The target is a Calx-beta domain-containing protein from Thiolapillus sp., possibly a single domain of it. The site is a patch of beta strands and an adjoining loop, bound in the model by an antibody Fv.

Target sequence: MPLAQANYDVDETAGSVSVTVNRSSSSAGQVSVGYATVDNTAMSGSDYVSSSGTLTLQNGETSKSLNISIDDDAKAEGGEYFTLVLSNPVGVALGSPSQAQITIIDDESCPPGTTDLEVKGPDSYVTRV

Starting VH and VL: VH: EVQLVESGGGLVQPGGSLRLSCAASEITFSKYLLRWVRQAPGKGLEWVSDINHKGATKYADSVKGRFSISRDNSKNTMYLQMSDLRAEDTAVYYCARANPDYHWAADVWGQGTTVTVSS VL: DIQMTQSPASLSASVGDRVTISCQASQDTFGLLNWYQHKPGRAPKLLIFDATHLETGVPSRFSGSGSGTHFTLTISSLQPEDIATYYCLQGLGYPYTFGGGTKVEIK

A model of the two together, with the target as the first chain:
């Protein structure tokens, strides 16, 4: 997983972070992907609320977002992170990145994440040479 | 070379108390999650307790309310205070360091200390 | 809680044999599956983390594969020093749960 990873920063007081999953190539048909948060230096129950489930994109949907709650009572030293992982795609393949590092910071000027997560449908633009 | 050394095991009567220690010889504990895992005679490995770098704790259901994990980063030492000990707590107790780069997989382990609960 | 089922419980193989050990999880572990080697009287040793990643210093004859709920540890050419019990561990969340172990012996 170290080769391709989306990175998100969220202020410890923001309450939540929104992570976007994009559907590239084709938006035809209903597709789904499993997701789960994974503890790292940030821990669920103290720094954020763990989250898992299935994200479903309907026919014609090109993206969908997940909100992950950040604990308001965290005593973060800043720079602690956890990971959101995609798995078990149905009707699509995992794209790149399929994993996001979410870093909890104490700087109110934090930018949004620079790269969305991706699932990859049948690619109508791939050369079939 | 990183080494973890457990101590404080011994023979104790049911209902008794014991404190285990885990000391690191060559590392700083401050960024690591620390873990106790035990193995009862003839059984497999069982997770017991974690303490993260901020002091937040987690316990297996079988030990909740009886065991208390703590850490002293200034001494590179972790502790397991065991109370109300029972025969099923008889085991070899291993301490471990969990690596944040490995999604908290335990990458360094001690040799274990034996706790025997017998009347 | 995620239940981990290992098979076989024990096996005997000859030096040089390919050995495969299976681990089944009751729920998707999202690739967070670790393998440990444990010899009696010694510290457990991490072999594989995140299902497929070989820990530093572990011989290349060890490999891990699998995803979702089914994982395998393979020893491509069994050596005498590989006599041990092997455990899988799901690393997704609390409570952390080990498989029951697989005892590997040389016949």
């Amino acid at each position: 997983m170290p080769l391709a990873q989306a990175n998100y920063d969220v202020d410890e007081t923001a309450g939540s972070v929104s992570v976007t999953v994009n559907r590239s190539s084709s938006s035809a048909g209903q597709v789904s992907v499993g997701y789960a948060t994974v503890d790292n230096t940030a821990m669920s129950g103290s720094d954020y609320v763990s989250s898992s489930g299935t994200l479903t994109l309907q026919n014609g949907e090109t993206s969908k977002s997940l909100n992950i709650s950040i604990d308001d009572d965290a005593k973060a030293e800043g720079g602690e992170y956890f990971t959101l992982v995609l798995s078990n795609p149905v009707g699509v393949a995992l794209g790149s990145p399929s994993q996001a590092q979410i870093t909890i910071i104490d700087d109110e000027s934090c930018p949004p994440g620079t790269t969305d997560l991706e699932v990859k449908g049948p690619d109508s633009y791939v050369t079939r040479v | 070379e990183v080494q973890l050394v457990e101590s404080g095991g011994g023979l104790v009567q049911p209902g008794g108390s014991l404190r285990l220690s885990c000391a690191a010889s060559e590392i700083t504990f401050s960024k690591y999650l620390l873990r106790w895992v035990r193995q009862a005679p003839g059984k497999g490995l069982e997770w017991v307790s974690d303490i993260n770098h901020k002091g937040a704790t987690k316990y297996a259901d079988s030990v909740k309310g009886r065991f208390s994990i703590s850490r002293d980063n200034s001494k590179n030492t972790m502790y397991l205070q065991m109370s109300d000990l029972r025969a099923e707590d008889t085991a070899v107790y291993y301490c471990a360091r969990a690596n944040p780069d490995y999604h908290w997989a335990a990458d360094v382990w001690g040799q274990g200390t034996t706790v025997t609960v017998s009347s | 809680d995620i239940q981990m089922t290992q098979s076989p419980a024990s096996l005997s193989a000859s030096v040089g044999d390919r050995v495969t050990i299976s681990c089944q999880a009751s729920q998707d572990t999202f690739g967070l599956l670790n393998w440990y080697q444990h010899k009696p009287g010694r510290a457990p040793k991490l072999l594989i983390f995140d299902a497929t990643h070989l820990e530093t210093g572990v011989p290349s004859r060890f490999s891990g594969s699998g995803s979702g709920t089914h994982f395998t540890l393979t020893i491509s050419s069994l050596q005498p020093e590989d006599i041990a019990t092997y455990y899988c561990l799901q690393g997704l969340g609390y409570p952390y749960t080990f498989g029951g172990g697989t005892k590997v012996e040389i016949k």

Nothing here has been assayed: the structures and all effects on binding are model predictions. Numbering runs sequentially along each chain, not by an antibody scheme. Binder residues carry VH or VL, and unprefixed residues are the target's.

At the start, VL F30 lies across G34, Y35, A36, V85 and S87, while VL L32 and VH H103 meet V38. CDR-H3 hydrogen-bonds to N40, VH L33, VH N52 and VL Y94 gather around M43, and VH K54 pairs with D47, E77 and E80. This design is the first reference.

The mutant VL F30N, L92F, Y94M ranks worse. The model cannot place it reliably, so its contacts are unknown. The substitutions remove the CDR-L1 ring from the strands, enlarge a marginal CDR-L3 contact and replace the tyrosine against M43. Any of them could be responsible.

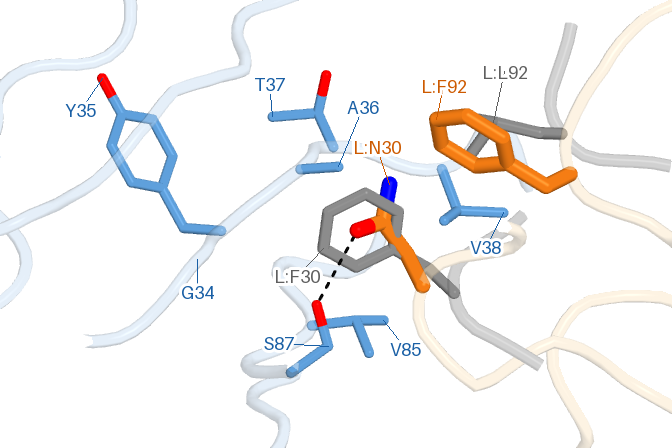
VL F30N and L92F near G34 to V38, V85 and S87, with old side chains gray, new ones orange and target residues blue. Dashes in these pictures mark polar contacts in a single prediction; the description keeps to bonds found in a majority of the models.

With VL F30Y alone, predicted binding is weaker. Again no dependable pose emerges, although only a hydroxyl is added. The ring's seat around A36 and V85 may have little room for a polar tip.

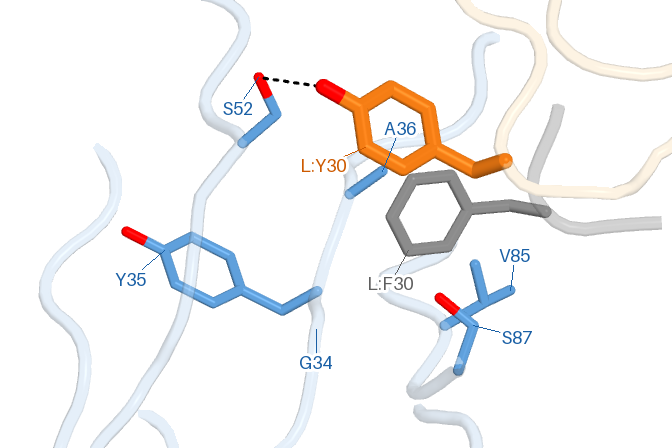
VL F30Y beside G34, Y35, A36, V85 and S87.

VH H53T with VL Y94R ranks better and becomes the reference. In CDR-L3, VL R94 trades the tyrosine's contact with M43 for a salt bridge to D39, while VH T53 in CDR-H2 only grazes T41. VH K58 now meets M43 and VH H103 reaches V85 and Q99, but CDR-H3 loses its hydrogen bonds to N40. Pairing a charge with this acidic surface is a plausible source of the gain, though neither substitution is tested alone.

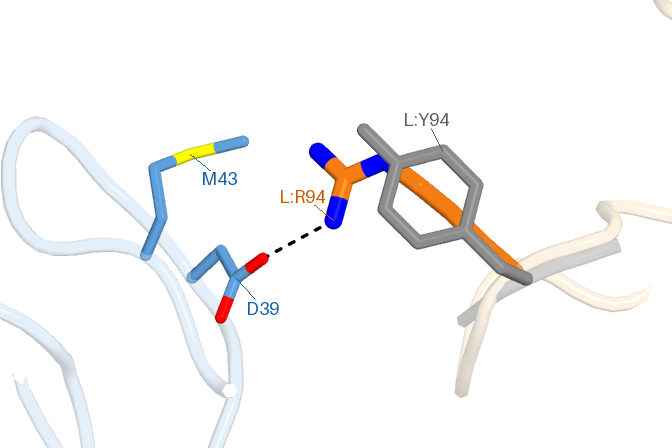
VL Y94R with D39 and M43.

VL L92M leaves the ranking about level, and the reference stands. The leucine skims A36 and T37, whereas the methionine rests against A36. Closer contact at this edge of CDR-L3 seems to add little.

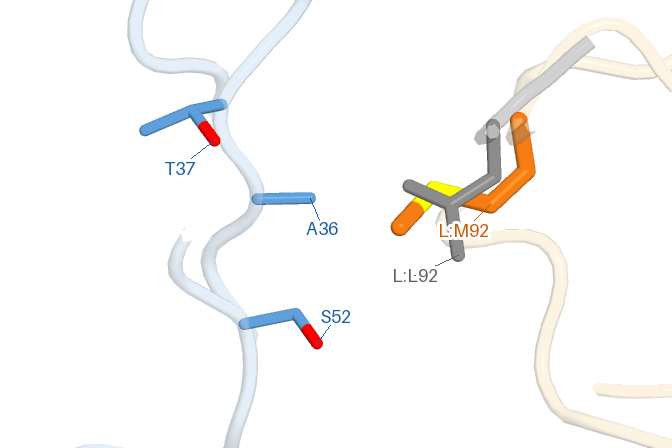
VL L92M near A36, T37 and S52.

Combining VH P100I and VL F30W makes predicted binding far weaker. The mutant has no trustworthy pose. In the reference, VH P100 brushes N40 and Y81, and VL F30 covers G34 to A36, S52 and G53, with its backbone bonded to S87. The indole may fit poorly, or losing proline may loosen CDR-H3.

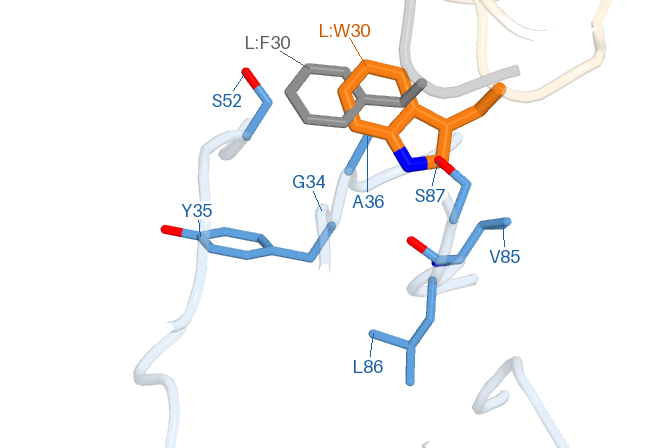
VL F30W beside G34 to A36 and V85 to S87.

The mutant VH W104N ranks far better and is the new reference. The CDR-H3 tryptophan lay against D39 and N40, bonding to the D39 backbone. The asparagine bonds to the N40 backbone instead, and the pose shifts. VH P100 settles against N40 and T41 and regains its backbone hydrogen bond to N40, while VH H103 leaves V85 and Q99 and VL D28 releases N88. A small amide probably lets CDR-H3 sit closer to this polar loop than a bulky ring allows.

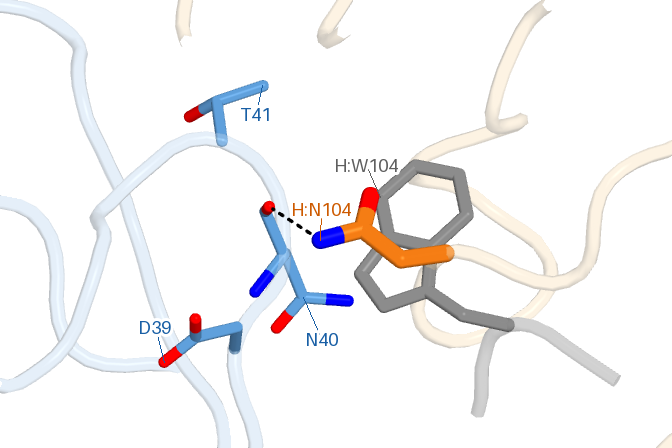
VH W104N with D39, N40 and T41.

For VL L32Y plus L92M, the ranking is far worse. VL Y32 abandons the leucine's contact with V38 and hydrogen-bonds to Q5, leaving VL M92 against V38. The Fv shifts, gaining contacts at T41 and M43 but losing the hold of VH P100 on N40 and T41. Since VL L92M was neutral on an earlier reference, suspicion falls on the larger, more polar tyrosine.

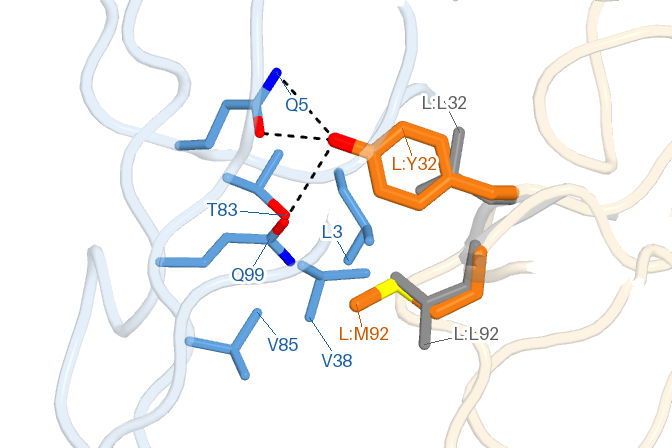
VL L32Y and L92M, with the old binder laid onto the new pose, near L3, Q5, V38, T83, V85 and Q99.

Predicted binding weakens with VL G91E. Old and new residues alike make only glancing contact with V38, so contacts do not explain the result. An added carboxylate may be unwelcome near an acidic target, or CDR-L3 may need glycine's flexibility.

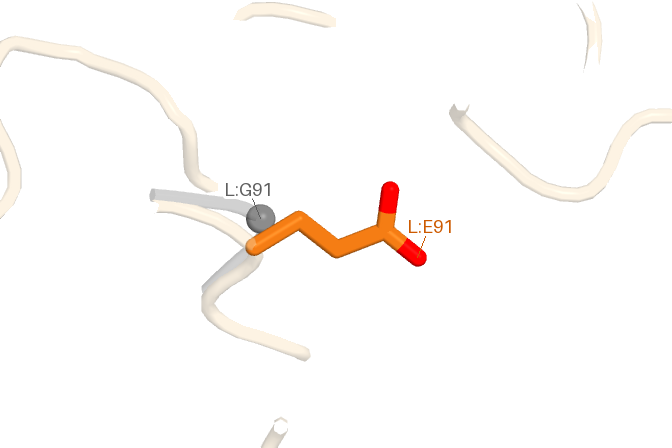
VL G91E, with no target residue close enough to draw.

VL T52S ranks about the same and is not kept. Neither side chain at this CDR-L2 position makes lasting contact with the target. A salt bridge from VH K54 to E80 appears elsewhere, without evident benefit.

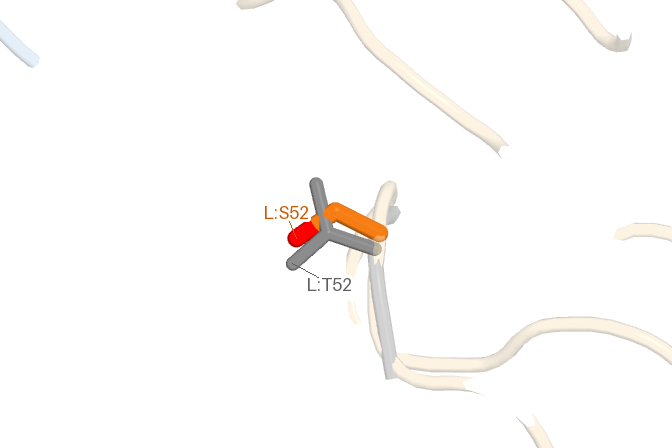
VL T52S, with no target residue within drawing range.

Together, VH T53H, VH A98G and VL T52S give stronger predicted binding, and this mutant becomes the reference. The restored histidine keeps the threonine's hydrogen bond to E80 and also leans on T41. VH K58 gains a bond to the S44 backbone, VL D28 bonds to S87 and VL F30 reaches L86, while VH N104 and VL R94 lose some packing on N40 and M43, respectively. VH G98 and VL S52 stay clear of the target. With VL T52S neutral alone, the likelier causes are the histidine's dual role or a subtle adjustment of CDR-H3 by the glycine.

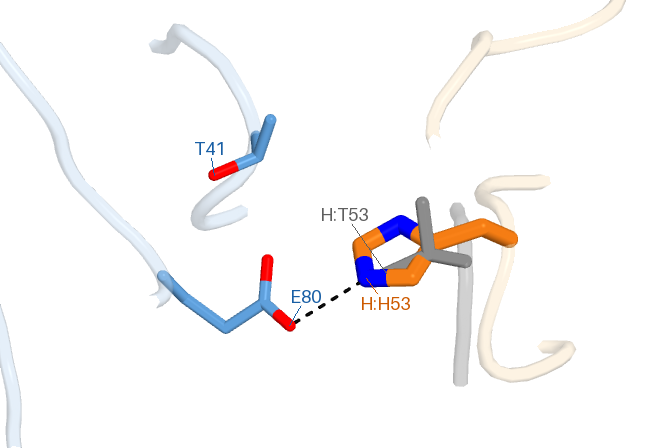
VH T53H with T41 and E80.

VH N52R paired with VL D28N ranks worse. The CDR-H2 arginine keeps contact with M43 and adds a salt bridge to D39 and a bond to the S44 backbone, while VL N28 still bonds to S87. However, VH K58 loses both M43 and S44. The arginine may simply displace a useful neighbor to reach an aspartate that already has a partner, though a cost from VL D28N cannot be excluded.

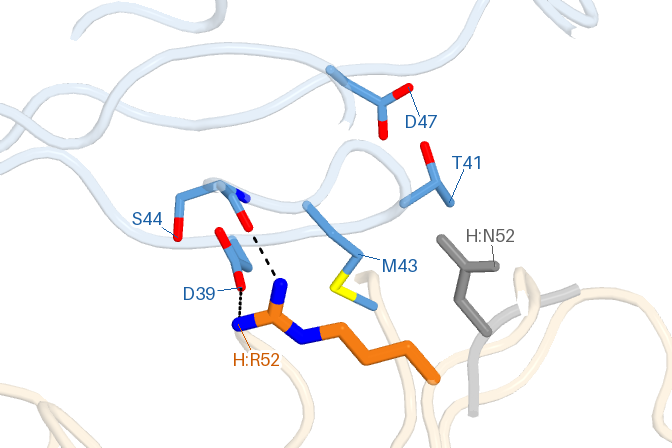
VH N52R with D39, T41, M43, S44 and D47.

Predicted binding is essentially unchanged by VH N52G with VL S52D, so the reference stays. The glycine gives up most of the asparagine's contact with M43, but VH L33 now meets that methionine, perhaps compensating. VL D52, like the serine, has no stable partner on the target.

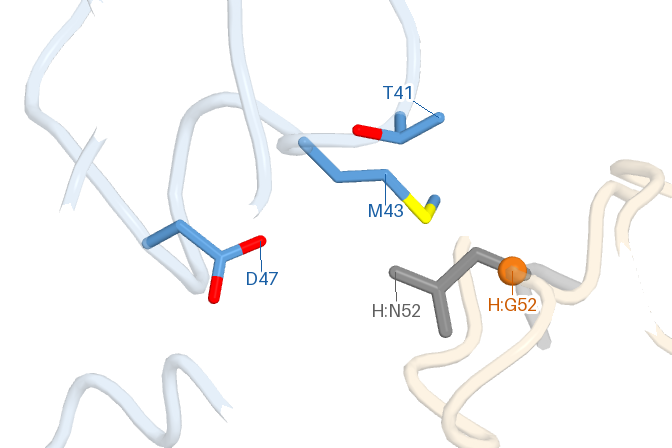
VH N52G near T41, M43 and D47.

The mutant VH D50L, VH H53N, VL Y96N ranks far worse. VH L50 presses more closely on M43 than the aspartate did, but VH N53 keeps only T41 and drops the bond to E80, and VL N96 loses the tyrosine's faint contact with D39. The pose moves, breaking the bonds from VH D101 to Y81 and from VH N104 to N40. New contacts at T83, N88 and Q99 apparently do not make up for this, and no single substitution can be blamed.

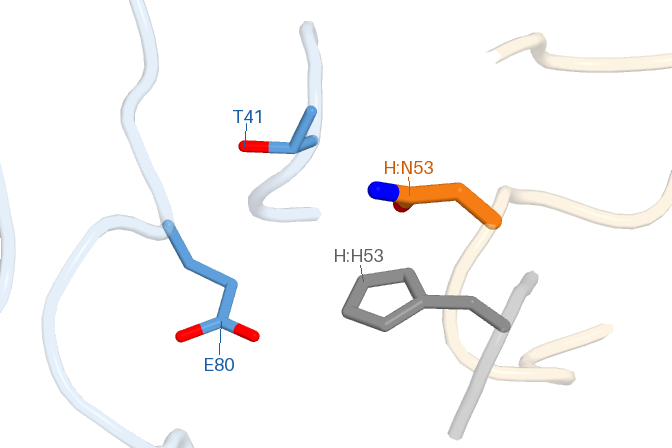
VH H53N with T41 and E80.

VH N104R with VL S52N yields far weaker predicted binding. The arginine lies along D39 and N40 without a salt bridge or the asparagine's backbone hydrogen bond, and VH D101 lets go of Y81. VL N52 remains away from the target, so the arginine is the probable cause. Like tryptophan, it may be too large here.

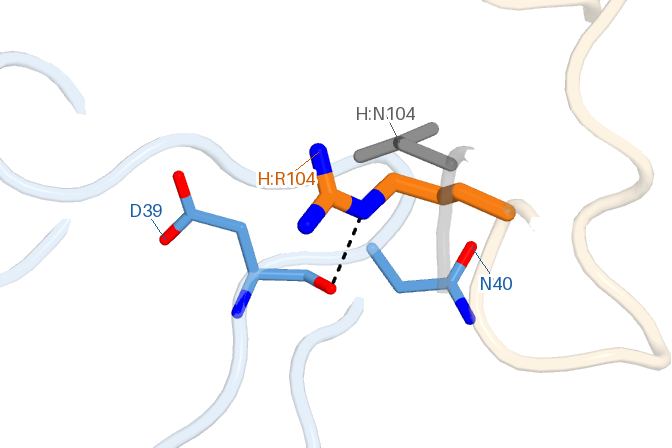
VH N104R with D39 and N40.

A worse ranking follows from VH K58W, VH P100Y and VL R94M. VH Y100 preserves the proline's contacts with N40 and T41. VH W58 keeps M43 but loses the S44 hydrogen bond, and VL M94 forfeits the D39 salt bridge. Removing positive charges facing an acidic target may account for the loss, though the substitutions are not separated.

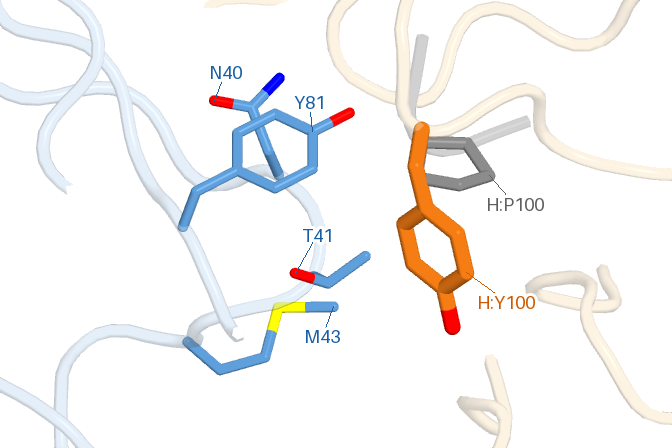
VH P100Y with N40, T41, M43 and Y81.

The best design overall carries VH A98G, VH W104N, VL T52S and VL Y94R, with VH H53 back in place. It ranks far better than the start, and the model is confident in its interface.

Final VH and VL: VH: EVQLVESGGGLVQPGGSLRLSCAASEITFSKYLLRWVRQAPGKGLEWVSDINHKGATKYADSVKGRFSISRDNSKNTMYLQMSDLRAEDTAVYYCARGNPDYHNAADVWGQGTTVTVSS VL: DIQMTQSPASLSASVGDRVTISCQASQDTFGLLNWYQHKPGRAPKLLIFDASHLETGVPSRFSGSGSGTHFTLTISSLQPEDIATYYCLQGLGRPYTFGGGTKVEIK

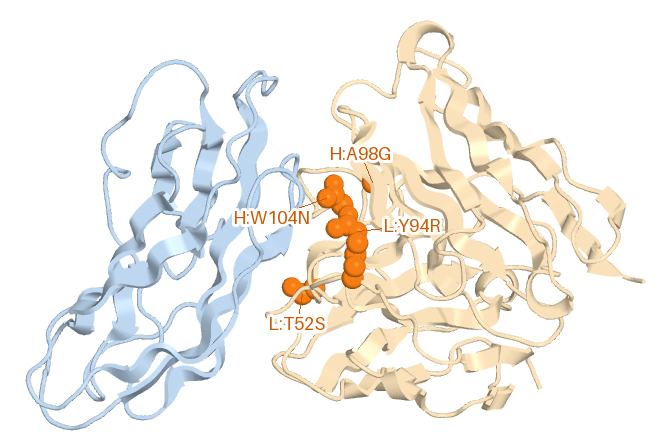
The whole final complex, with the target pale blue, the binder pale orange and side chains that differ from the start as orange spheres.

On the strands, the predictions favor nonpolar side chains of the present size: phenylalanine at VL 30 over G34 to A36 and V85 to S87, and leucine at VL 32 beside VH H103 on V38. At the loop, the clearest preference is a small hydrogen-bonding amide at VH 104 for the N40 backbone, supported by VH P100 on N40 and T41 and VH D101 on Y81. The favored design also sets VL R94 against D39, VH K54 against D47, VH K58 at M43 and S44, and VH H53 between T41 and E80, although these are not tested singly.

VL 52, methionine at VL 92 and glycine at VH 52 appear to make little difference. The predictions argue against bulk at VH 104, tyrosine at VL 30 and glutamate at VL 91. Less directly, they disfavor other replacements of VL F30, tyrosine at VL 32, and new contacts that come at the cost of the hydrogen bonds around N40, S44 and Y81.